# Antibody variants against an ArnR1-like winged helix-turn-helix protein

The target was an ArnR1-like winged helix-turn-helix domain-containing protein. Its binding site spanned helical surfaces, a short stretch of strand and neighbouring loops, with a mixture of aromatic, basic and small polar residues.

Target sequence: MVLLIHYYVMPGRVVRHLRETRFLKRRSRLDIYLDVLSSIHRLSGFTGWAKFTRVMYMANLNPATLKERLKELSYLDMIVWNEHGLRLTGKGYSFLKELSGLLEKYGISAVPR

The binder was an antibody Fv, comprising heavy-chain and light-chain variable domains.

Starting design: VH: QVQLQESGPGLVKPSETLSLTCTVSGFTDDYFISHWVRQAPGKGLEWLGVIDDELNTGYNTPFTSRLTISVDTSKNQFSLKLSSVTAADTAVYYCARRDLDDRLHWGQGTLVTVSS VL: EIVLTQSPDFQSVTPKEKVTITCRASQSVDSFLHWYQQKPDQSPKLLIKHATELASGIPSRFSGSGSGTDFTLTINSLEAEDAATYYCQQIDDDSSTFGQGTKLEIK

A model of the two together, with the target as the first chain:
């Protein structure tokens, strides 16, 4: 059974992440990166830093999986991860904006195989 | 080379609306968290409110009924409107903006006097 | 609303002495507390961000410590140019507040 998922926010537009986890098929690593980067941006509040546990829940990841994705994104210089929490770098924000816009333009969704 | 410059009338009559604009130059990112802060003569700093790149706002509780903060991204500006002003609103008004590098930029401040 | 209480309100200090200013938050602000220096007729200047991180261009005699509710700004070997008013600021998910300020004067 295949479930289509609606997500997520680009600048100047609000799209709620609709999560129906019991029907969700496995996401690609790229889909997970987008979910994580989007969650960090949306959850940063006015401090500019998102909390790990809030990102974990919004991106629908267990702690171990989220830690591995964050290490990869940090290596790619897309996030900063330290005692203050998580924030996007300029590169991470640009990647999020550009790839999300491209996927939206062509109607490509986060449907697992 | 990010610069913030406050502009607006230096004198406002009681009961009228105080209106200020912060013009941002040298800032090329679409991401921002922008604040208004004021300081009455001889007093401490008072946070007024904030607006971000997604247009989420937060206002200091005493100001929630009188304060509006807005953004014009096409002009690289954000603005403050404070209605029903009294002499207690006489202050130096500062704008400030936080960027993606977690750097905070302040304007030089502009004095607004509320007087008849 | 989070209230920040600074101590002392005022301090007169001899050059080259160590100065300690405290900021106490009414509830936890984690590490999202910042310290500013303000001289007369000037904009506030960021000294310390996130409780402990020295801002760019700030002399190493300034340092910050603490987390949660109790925070300290330390000036090692005070210099005459450090005469100013110092403010702590917290930022949370929804809002921000400033402490009432601490005025330092040179004896």
């Amino acid at each position: 059974m295949v479930l289509l998922i609606h997500y997520y926010v680009m600048p100047g537009r609000v799209v709620r992440h609709l999560r129906e986890t019991r029907f969700l098929k496995r996401r690609s690593r790229l889909d997970i990166y987008l979910d994580v980067l989007s969650s960090i941006h949306r959850l940063s509040g006015f401090t500019g830093w998102a909390k790990f546990t809030r990102v974990m829940y919004m991106a629908n990841l267990n702690p171990a999986t989220l830690k591995e994705r964050l290490k990869e994104l940090s290596y790619l210089d897309m996030i900063v991860w330290n005692e203050h929490g998580l924030r996007l770098t300029g590169k991470g924000y640009s990647f999020l904006k550009e790839l999300s816009g491209l996927l939206e333009k062509y109607g490509i969704s986060a449907v697992p195989r | 080379q990010v610069q913030l410059q406050e502009s607006g009338p230096g004198l406002v009559k009681p009961s009228e609306t105080l209106s200020l604009t912060c013009t941002v130059s040298g800032f090329t990112d679409d991401y921002f968290i922008s604040h208004w802060v004021r300081q009455a003569p001889g007093k401490g700093l008072e946070w007024l409110g904030v607006i971000d790149d997604e247009l989420n706002t937060g206002y200091n509780t005493p100001f929630t009924s009188r304060l509006t903060i807005s953004v014009d991204t096409s002009k690289n500006q954000f603005s403050l409107k404070l209605s029903s002003v009294t002499a207690a609103d006489t202050a130096v008004y500062y704008c400030a903006r936080r960027d993606l590098d977690d750097r905070l930029h302040w304007g030089q401040g502009t004095l607004v006097t509320v007087s008849s | 609303e989070i209230v920040l209480t600074q101590s002392p309100d005022f301090q007169s200090v001899t050059p080259k002495e160590k100065v300690t200013i405290t900021c106490r938050a009414s509830q936890s602000v984690d590490s999202f507390l910042h310290w500013y220096q303000q001289k007369p007729d000037q904009s506030p200047k960021l000294l310390i961000k996130h409780a402990t991180e020295l801002a760019s261009g700030i002399p190493s005699r300034f340092s910050g410590s603490g987390s949660g509710t109790d925070f300290t700004l330390t000036i090692n070997s005070l210099e005459a140019e450090d005469a100013a008013t110092y403010y702590c600021q917290q930022i949370d998910d929804d809002s921000s507040t400033f402490g009432q300020g601490t005025k330092l004067e040179i004896k």

Every structure and binding outcome described here was computed, and none was measured. Residues are numbered sequentially along each chain, without an antibody numbering scheme. Each round made one swap in the working design, the best variant up to that point, and was judged against it. Swaps were carried forward only where stated.

## Light-chain CDR1 and CDR3

In round 1, glutamate in place of light-chain Phe32 was expected to reduce affinity. The phenylalanine had rested against target Thr47, Trp49 and His84, whereas the variant could not be placed reliably on the target. A flexible, charged side chain was probably a poor substitute for a flat ring on this partly aromatic patch.

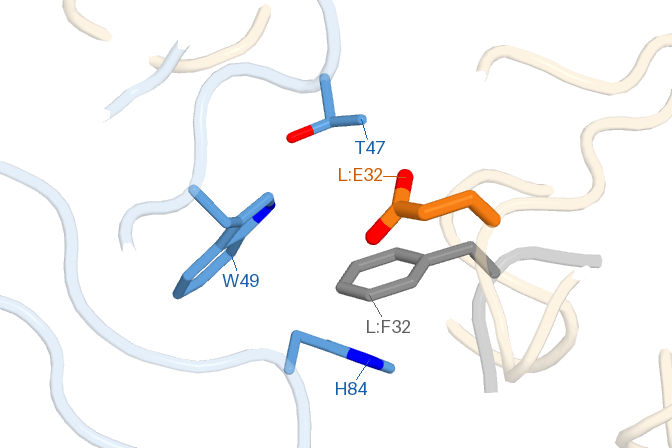
Glutamate (orange) in place of light-chain Phe32 (gray), with target Thr47, Trp49 and His84 (blue). In every panel, a dashed line is a polar contact in that particular model; the discussion ignores those that don't recur across predictions.

Round 2 put asparagine in place of light-chain Asp92; the variant was predicted to bind more tightly and became the working design. Both residues only grazed target Phe46 and Thr47, so local contacts did not explain the gain. Elsewhere, heavy-chain Asp102 came to lie against target Trp49 and Arg87, suggesting an indirect effect of removing the charge.

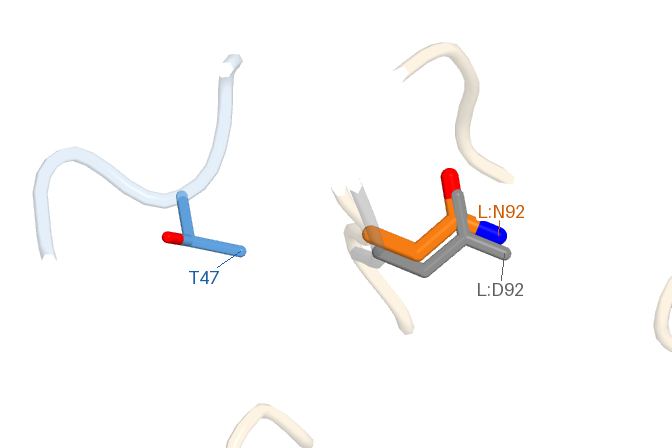
Asparagine in place of light-chain Asp92, with target Thr47.

## Heavy-chain CDR3 and the light-chain polar contacts

Tyrosine in place of heavy-chain Leu100, in round 3, was expected to reduce affinity greatly. The leucine had packed against target Gly90 and Tyr93 while its backbone hydrogen-bonded to target Arg87. No dependable binding mode emerged with tyrosine, perhaps because the longer, rigid ring could not fit without displacing that backbone.

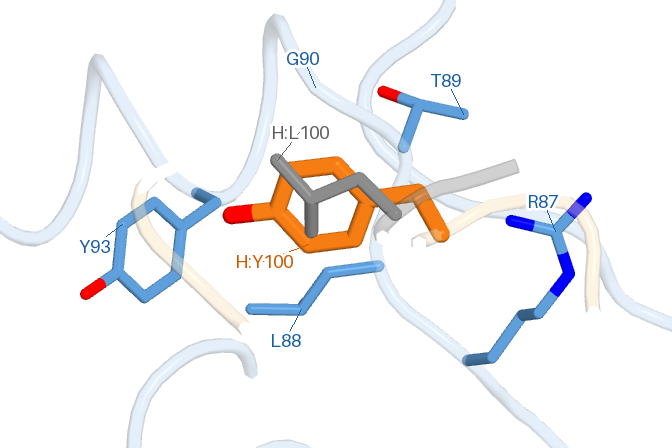
Tyrosine in place of heavy-chain Leu100, overlaid on the earlier pose, with target Arg87, Gly90 and Tyr93.

With threonine in place of light-chain Asp93, the round 4 variant was predicted to bind far more weakly. The aspartate had formed a salt bridge with target Arg54, and the modelled complex became uncertain without it. Threonine is neutral and branches near the backbone, so either the lost charge or an altered loop shape could have been responsible.

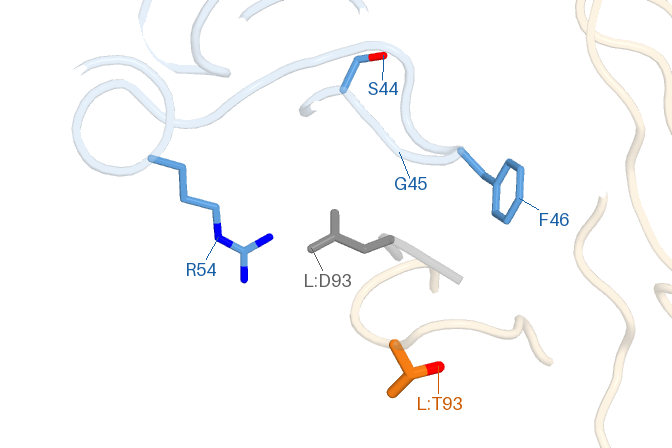
Threonine in place of light-chain Asp93, overlaid on the earlier pose, with target Ser44, Gly45, Phe46 and Arg54.

Round 5 introduced tyrosine in place of light-chain Ser31, and much weaker binding was predicted. The serine had hydrogen-bonded to target His84; the variant had no well-defined position on the target. Tyrosine also carries a hydroxyl, but probably held it too far out to serve the same purpose.

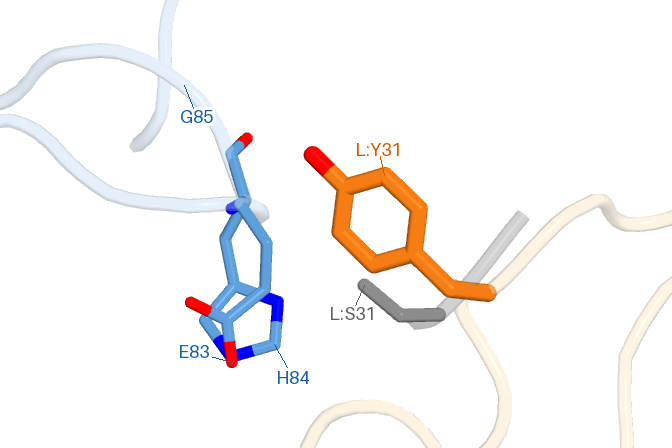
Tyrosine in place of light-chain Ser31, overlaid on the earlier pose, with target Glu83, His84 and Gly85.

In round 6, valine in place of heavy-chain Asp102 was expected to reduce affinity sharply. The aspartate had lain against target Trp49 and Arg87, and no trustworthy arrangement was obtained with valine. An acidic group plausibly suited the positively charged arginine better than a branched hydrocarbon did.

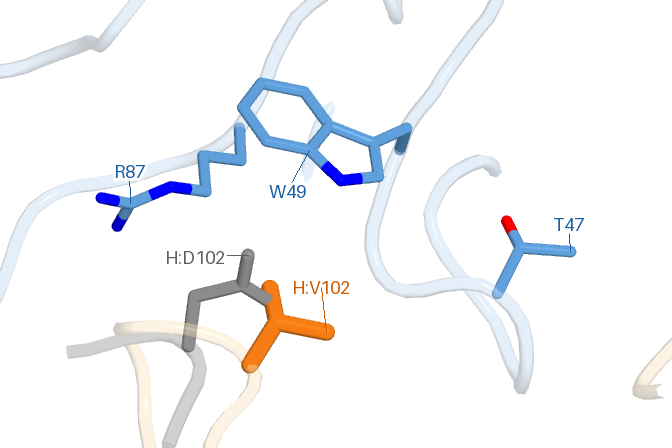
Valine in place of heavy-chain Asp102, with target Thr47, Trp49 and Arg87.

## The heavy chain around target His41 and Phe46

Round 7 placed tyrosine in place of heavy-chain Ile33, giving a variant predicted to bind much more weakly. This CDR1 isoleucine had provided a hydrophobic surface for target Phe46. The variant's placement was uncertain, possibly because the larger ring crowded the target loop.

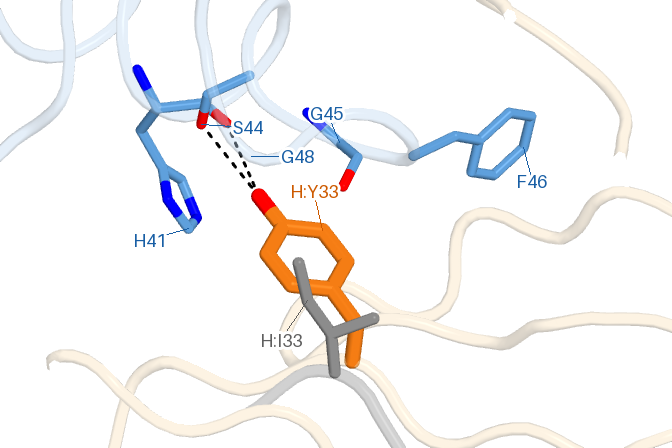
Tyrosine in place of heavy-chain Ile33, with target His41, Gly45 and Phe46.

Threonine in place of heavy-chain Ile33, in round 8, was also expected to reduce affinity greatly. The packing against target Phe46 again gave way to an unreliable model. Threonine retains isoleucine's branching but is smaller and polar, so the two swaps together suggested a need for a medium-sized, nonpolar side chain.

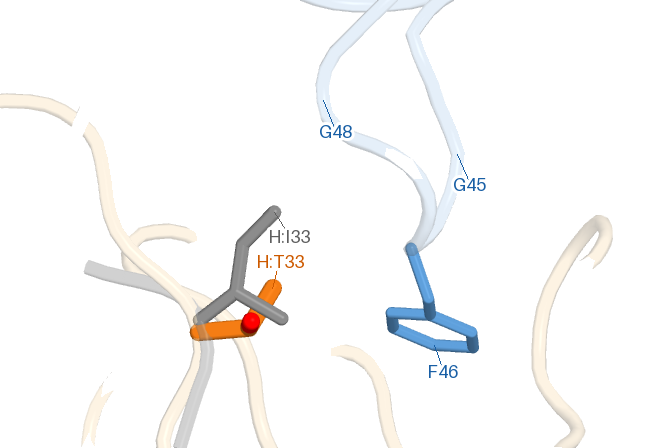
Threonine in place of heavy-chain Ile33, overlaid on the earlier pose, with target Gly45, Phe46 and Gly48.

In round 9, histidine in place of heavy-chain Asp53 was expected to enhance affinity and was kept. The CDR2 aspartate had hydrogen-bonded to target His41 and Tyr93, whereas histidine packed against His41 and bonded to its backbone. Heavy-chain Asp30 gained hydrogen bonds to target Tyr93 and a salt bridge with target Lys97, while heavy-chain Tyr31 lost its packing with target Tyr93 and heavy-chain Glu54 let go of target His41. The benefit may have come from this wider rearrangement as much as from the ring itself.

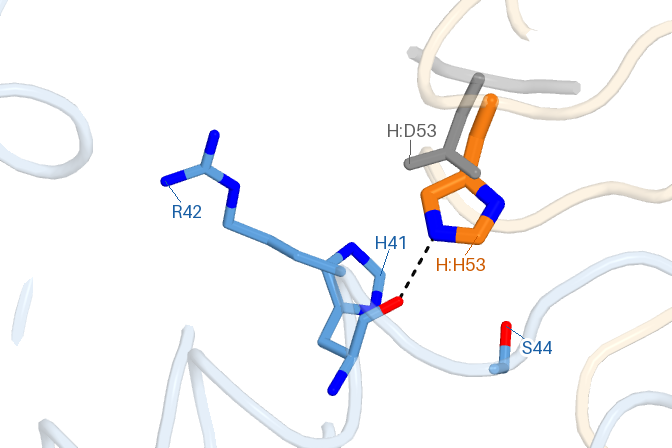
Histidine in place of heavy-chain Asp53, with the old binder overlaid on the new pose beside target His41, Arg42 and Ser44.

The round 10 variant, with asparagine in place of heavy-chain Asp52, was predicted to bind more tightly and became the working design. Asparagine preserved the packing against target Phe46 and added a hydrogen bond to the backbone of target Gly45. Unlike a carboxylate, an amide can donate to a backbone carbonyl, which probably helped. Heavy-chain Asp102 also picked up contact with target Arg87, and light-chain Asp93 traded a salt bridge with target Lys51 for a hydrogen bond to the Phe46 backbone.

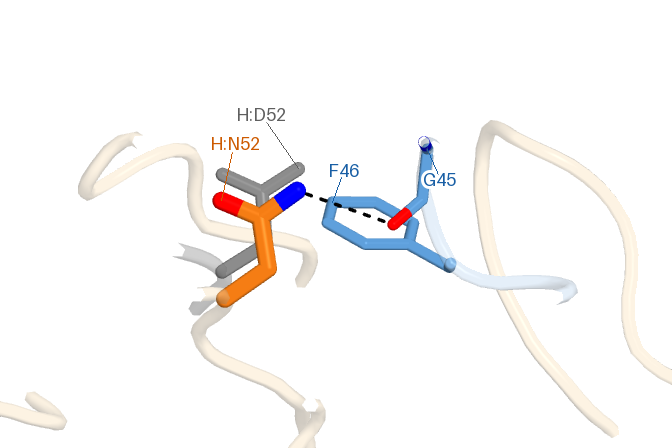
Asparagine in place of heavy-chain Asp52, with target Gly45 and Phe46.

## Both chains around target Trp49

Leucine in place of light-chain Phe32, in round 11, was expected to reduce affinity substantially. Where the ring had covered target Thr47, Trp49 and His84, leucine only brushed Thr47. Light-chain Ser31 and Glu53 lost their hydrogen bonds to target His84, and heavy-chain Asp102 lost its packing with target Arg87, although light-chain Asp93 regained its salt bridge with target Lys51. Hydrophobicity alone appeared insufficient here.

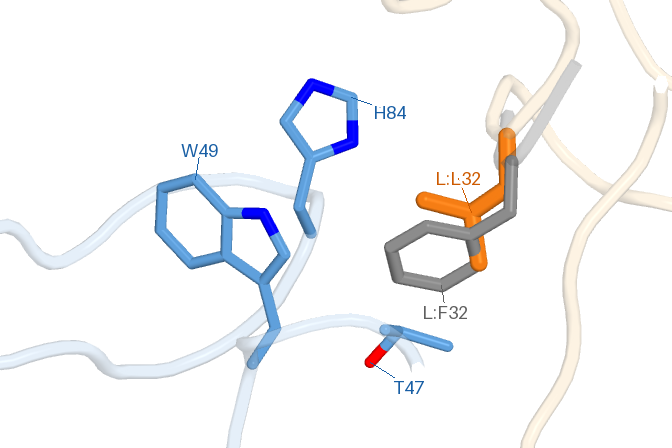
Leucine in place of light-chain Phe32, with target Thr47, Trp49 and His84.

Round 12 put glutamate in place of heavy-chain Asp102; tighter binding was predicted, and the swap was carried forward. Aspartate had merely rested against target Arg87. Glutamate formed a salt bridge with it, hydrogen-bonded to target Trp49 and packed against both. The extra methylene probably brought the charge within reach, consistent with the poor prediction for uncharged valine.

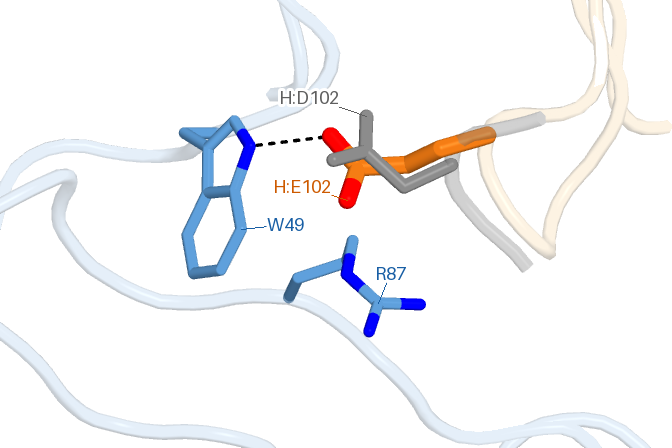
Glutamate in place of heavy-chain Asp102, with target Trp49 and Arg87.

## Heavy-chain CDR2 at the target Phe46 loop

With tyrosine in place of heavy-chain Asn52, the round 13 variant was predicted to bind far more weakly. Tyrosine still touched target Phe46 but lacked the hydrogen bond to target Gly45. The binder shifted, separating heavy-chain Asp29 from target Tyr93 and costing heavy-chain Asp30 its hydrogen bond to target His41 and its backbone bond to Tyr93. The bulky ring may have levered CDR1 out of position.

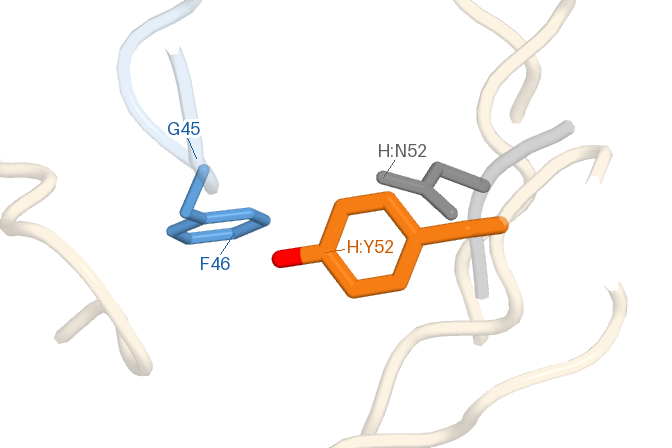
Tyrosine in place of heavy-chain Asn52, with the old binder overlaid on the new pose beside target Gly45 and Phe46.

In round 14, proline in place of heavy-chain Gly58 was expected to reduce affinity greatly. Proline packed against target Phe46, which glycine had scarcely reached, but heavy-chain Asp30 lost its hydrogen bond to target His41. These changes did not readily explain so large a penalty; proline may have prevented a backbone conformation that glycine allowed.

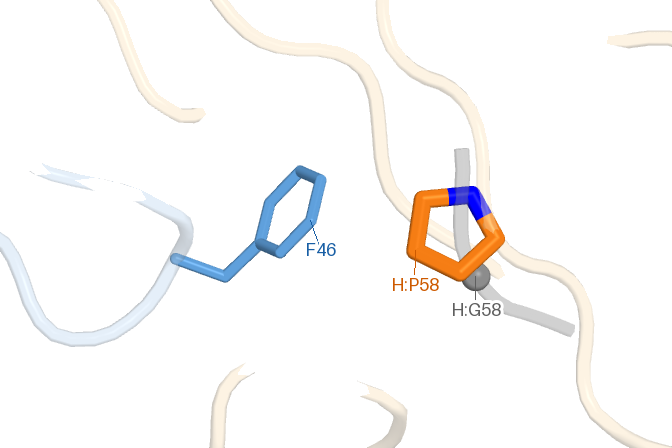
Proline in place of heavy-chain Gly58, with target Phe46.

## The light chain at target His84

Round 15 introduced tyrosine in place of light-chain Phe32, which left predicted affinity about the same and was not kept. Tyrosine retained the packing against target Thr47, Trp49 and His84 and added a hydrogen bond to the His84 backbone. Taken with the glutamate and leucine variants, this pointed to the aromatic ring as the important feature.

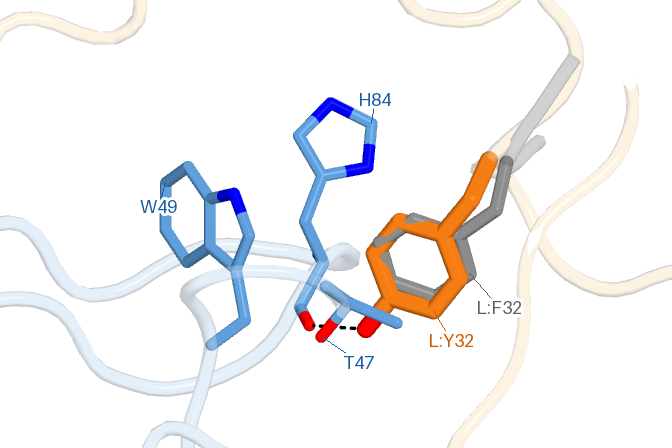
Tyrosine in place of light-chain Phe32, with target Thr47, Trp49 and His84.

Glutamine in place of light-chain Glu53, in round 16, was expected to make little difference to affinity, so glutamate stayed. Both residues hydrogen-bonded to target His84 from CDR2, suggesting that this contact did not depend on a negative charge.

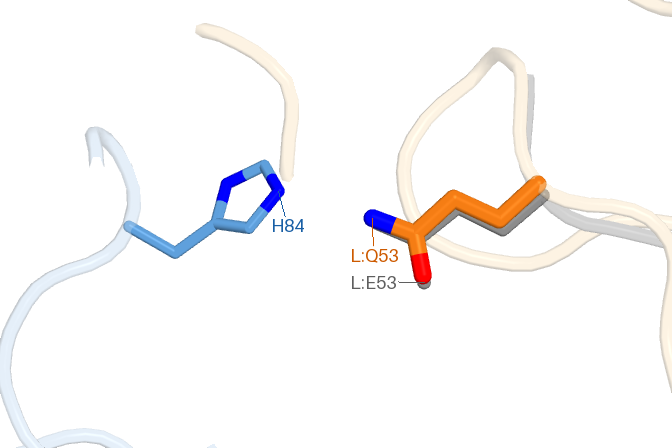
Glutamine in place of light-chain Glu53, with target His84.

## The heavy chain at the target helices

Round 17 put aspartate in place of heavy-chain His53, and the variant was predicted to bind much more weakly. Aspartate hydrogen-bonded to target His41 but lacked histidine's packing and its bond to the target backbone. Heavy-chain Tyr31 and Glu54 recovered the contacts lost in round 9. However, heavy-chain Asp29 left target Tyr93, and heavy-chain Asp30 lost its hydrogen bond to His41 and its backbone bond to Tyr93. Histidine thus seemed to support a more favourable seating of CDR1.

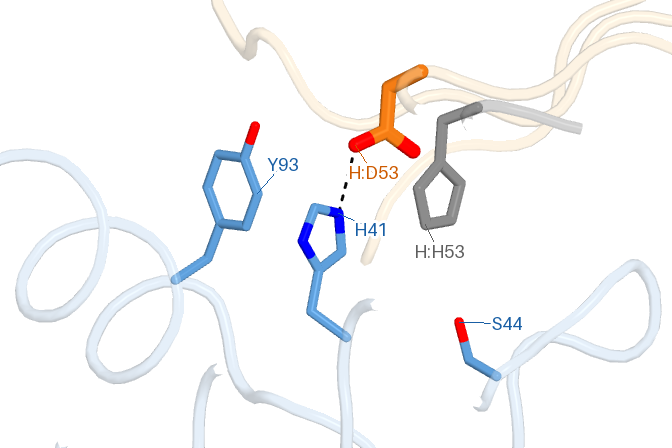
Aspartate in place of heavy-chain His53, with target His41, Ser44 and Tyr93.

## The whole interface

The best design was the round 12 variant, which combined light-chain Asn92 with heavy-chain Asn52, His53 and Glu102. It was predicted to bind far more tightly than the starting design, and its interface was modelled with confidence.

Final design: VH: QVQLQESGPGLVKPSETLSLTCTVSGFTDDYFISHWVRQAPGKGLEWLGVINHELNTGYNTPFTSRLTISVDTSKNQFSLKLSSVTAADTAVYYCARRDLDERLHWGQGTLVTVSS VL: EIVLTQSPDFQSVTPKEKVTITCRASQSVDSFLHWYQQKPDQSPKLLIKHATELASGIPSRFSGSGSGTDFTLTINSLEAEDAATYYCQQINDDSSTFGQGTKLEIK

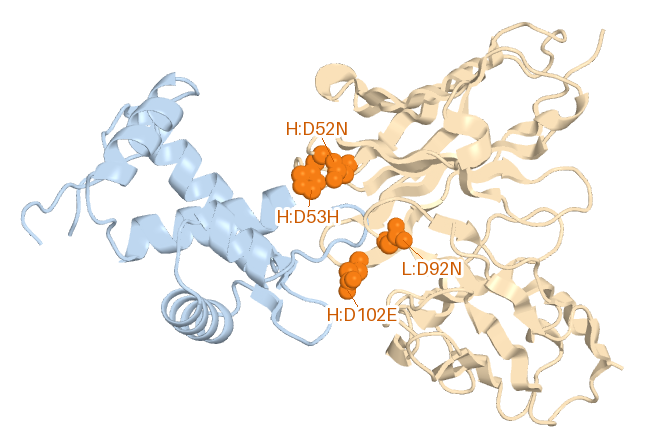
The final complex, with the target in pale blue, the binder in pale orange and side chains that differ from the start as orange spheres.

The predictions favoured closely fitted packing against the target's aromatic residues. Medium-sized aliphatic side chains suited heavy-chain positions 33 and 100, against target Phe46 and Tyr93 respectively, and an aromatic ring suited light-chain position 32, against target Trp49 and His84.

Among polar heavy-chain residues, they favoured an amide at 52 for the target Gly45 backbone, histidine at 53 for target His41, and the longer acid at 102 for target Trp49 and Arg87. Heavy-chain Asp30, although never varied, engaged target His41, Tyr93 and Lys97. In the light chain, they favoured a small serine at 31, neutral asparagine at 92 and aspartate at 93, and accepted either glutamate or glutamine at 53.

The predictions argued against bulky rings at heavy-chain 33, 52 and 100 or light-chain 31, and against removing the ring at light-chain 32. Threonine at heavy-chain 33 or light-chain 93 was also disfavoured, as were heavy-chain aspartate at 53, proline at 58 and valine at 102. An added contact did not by itself ensure tighter predicted binding.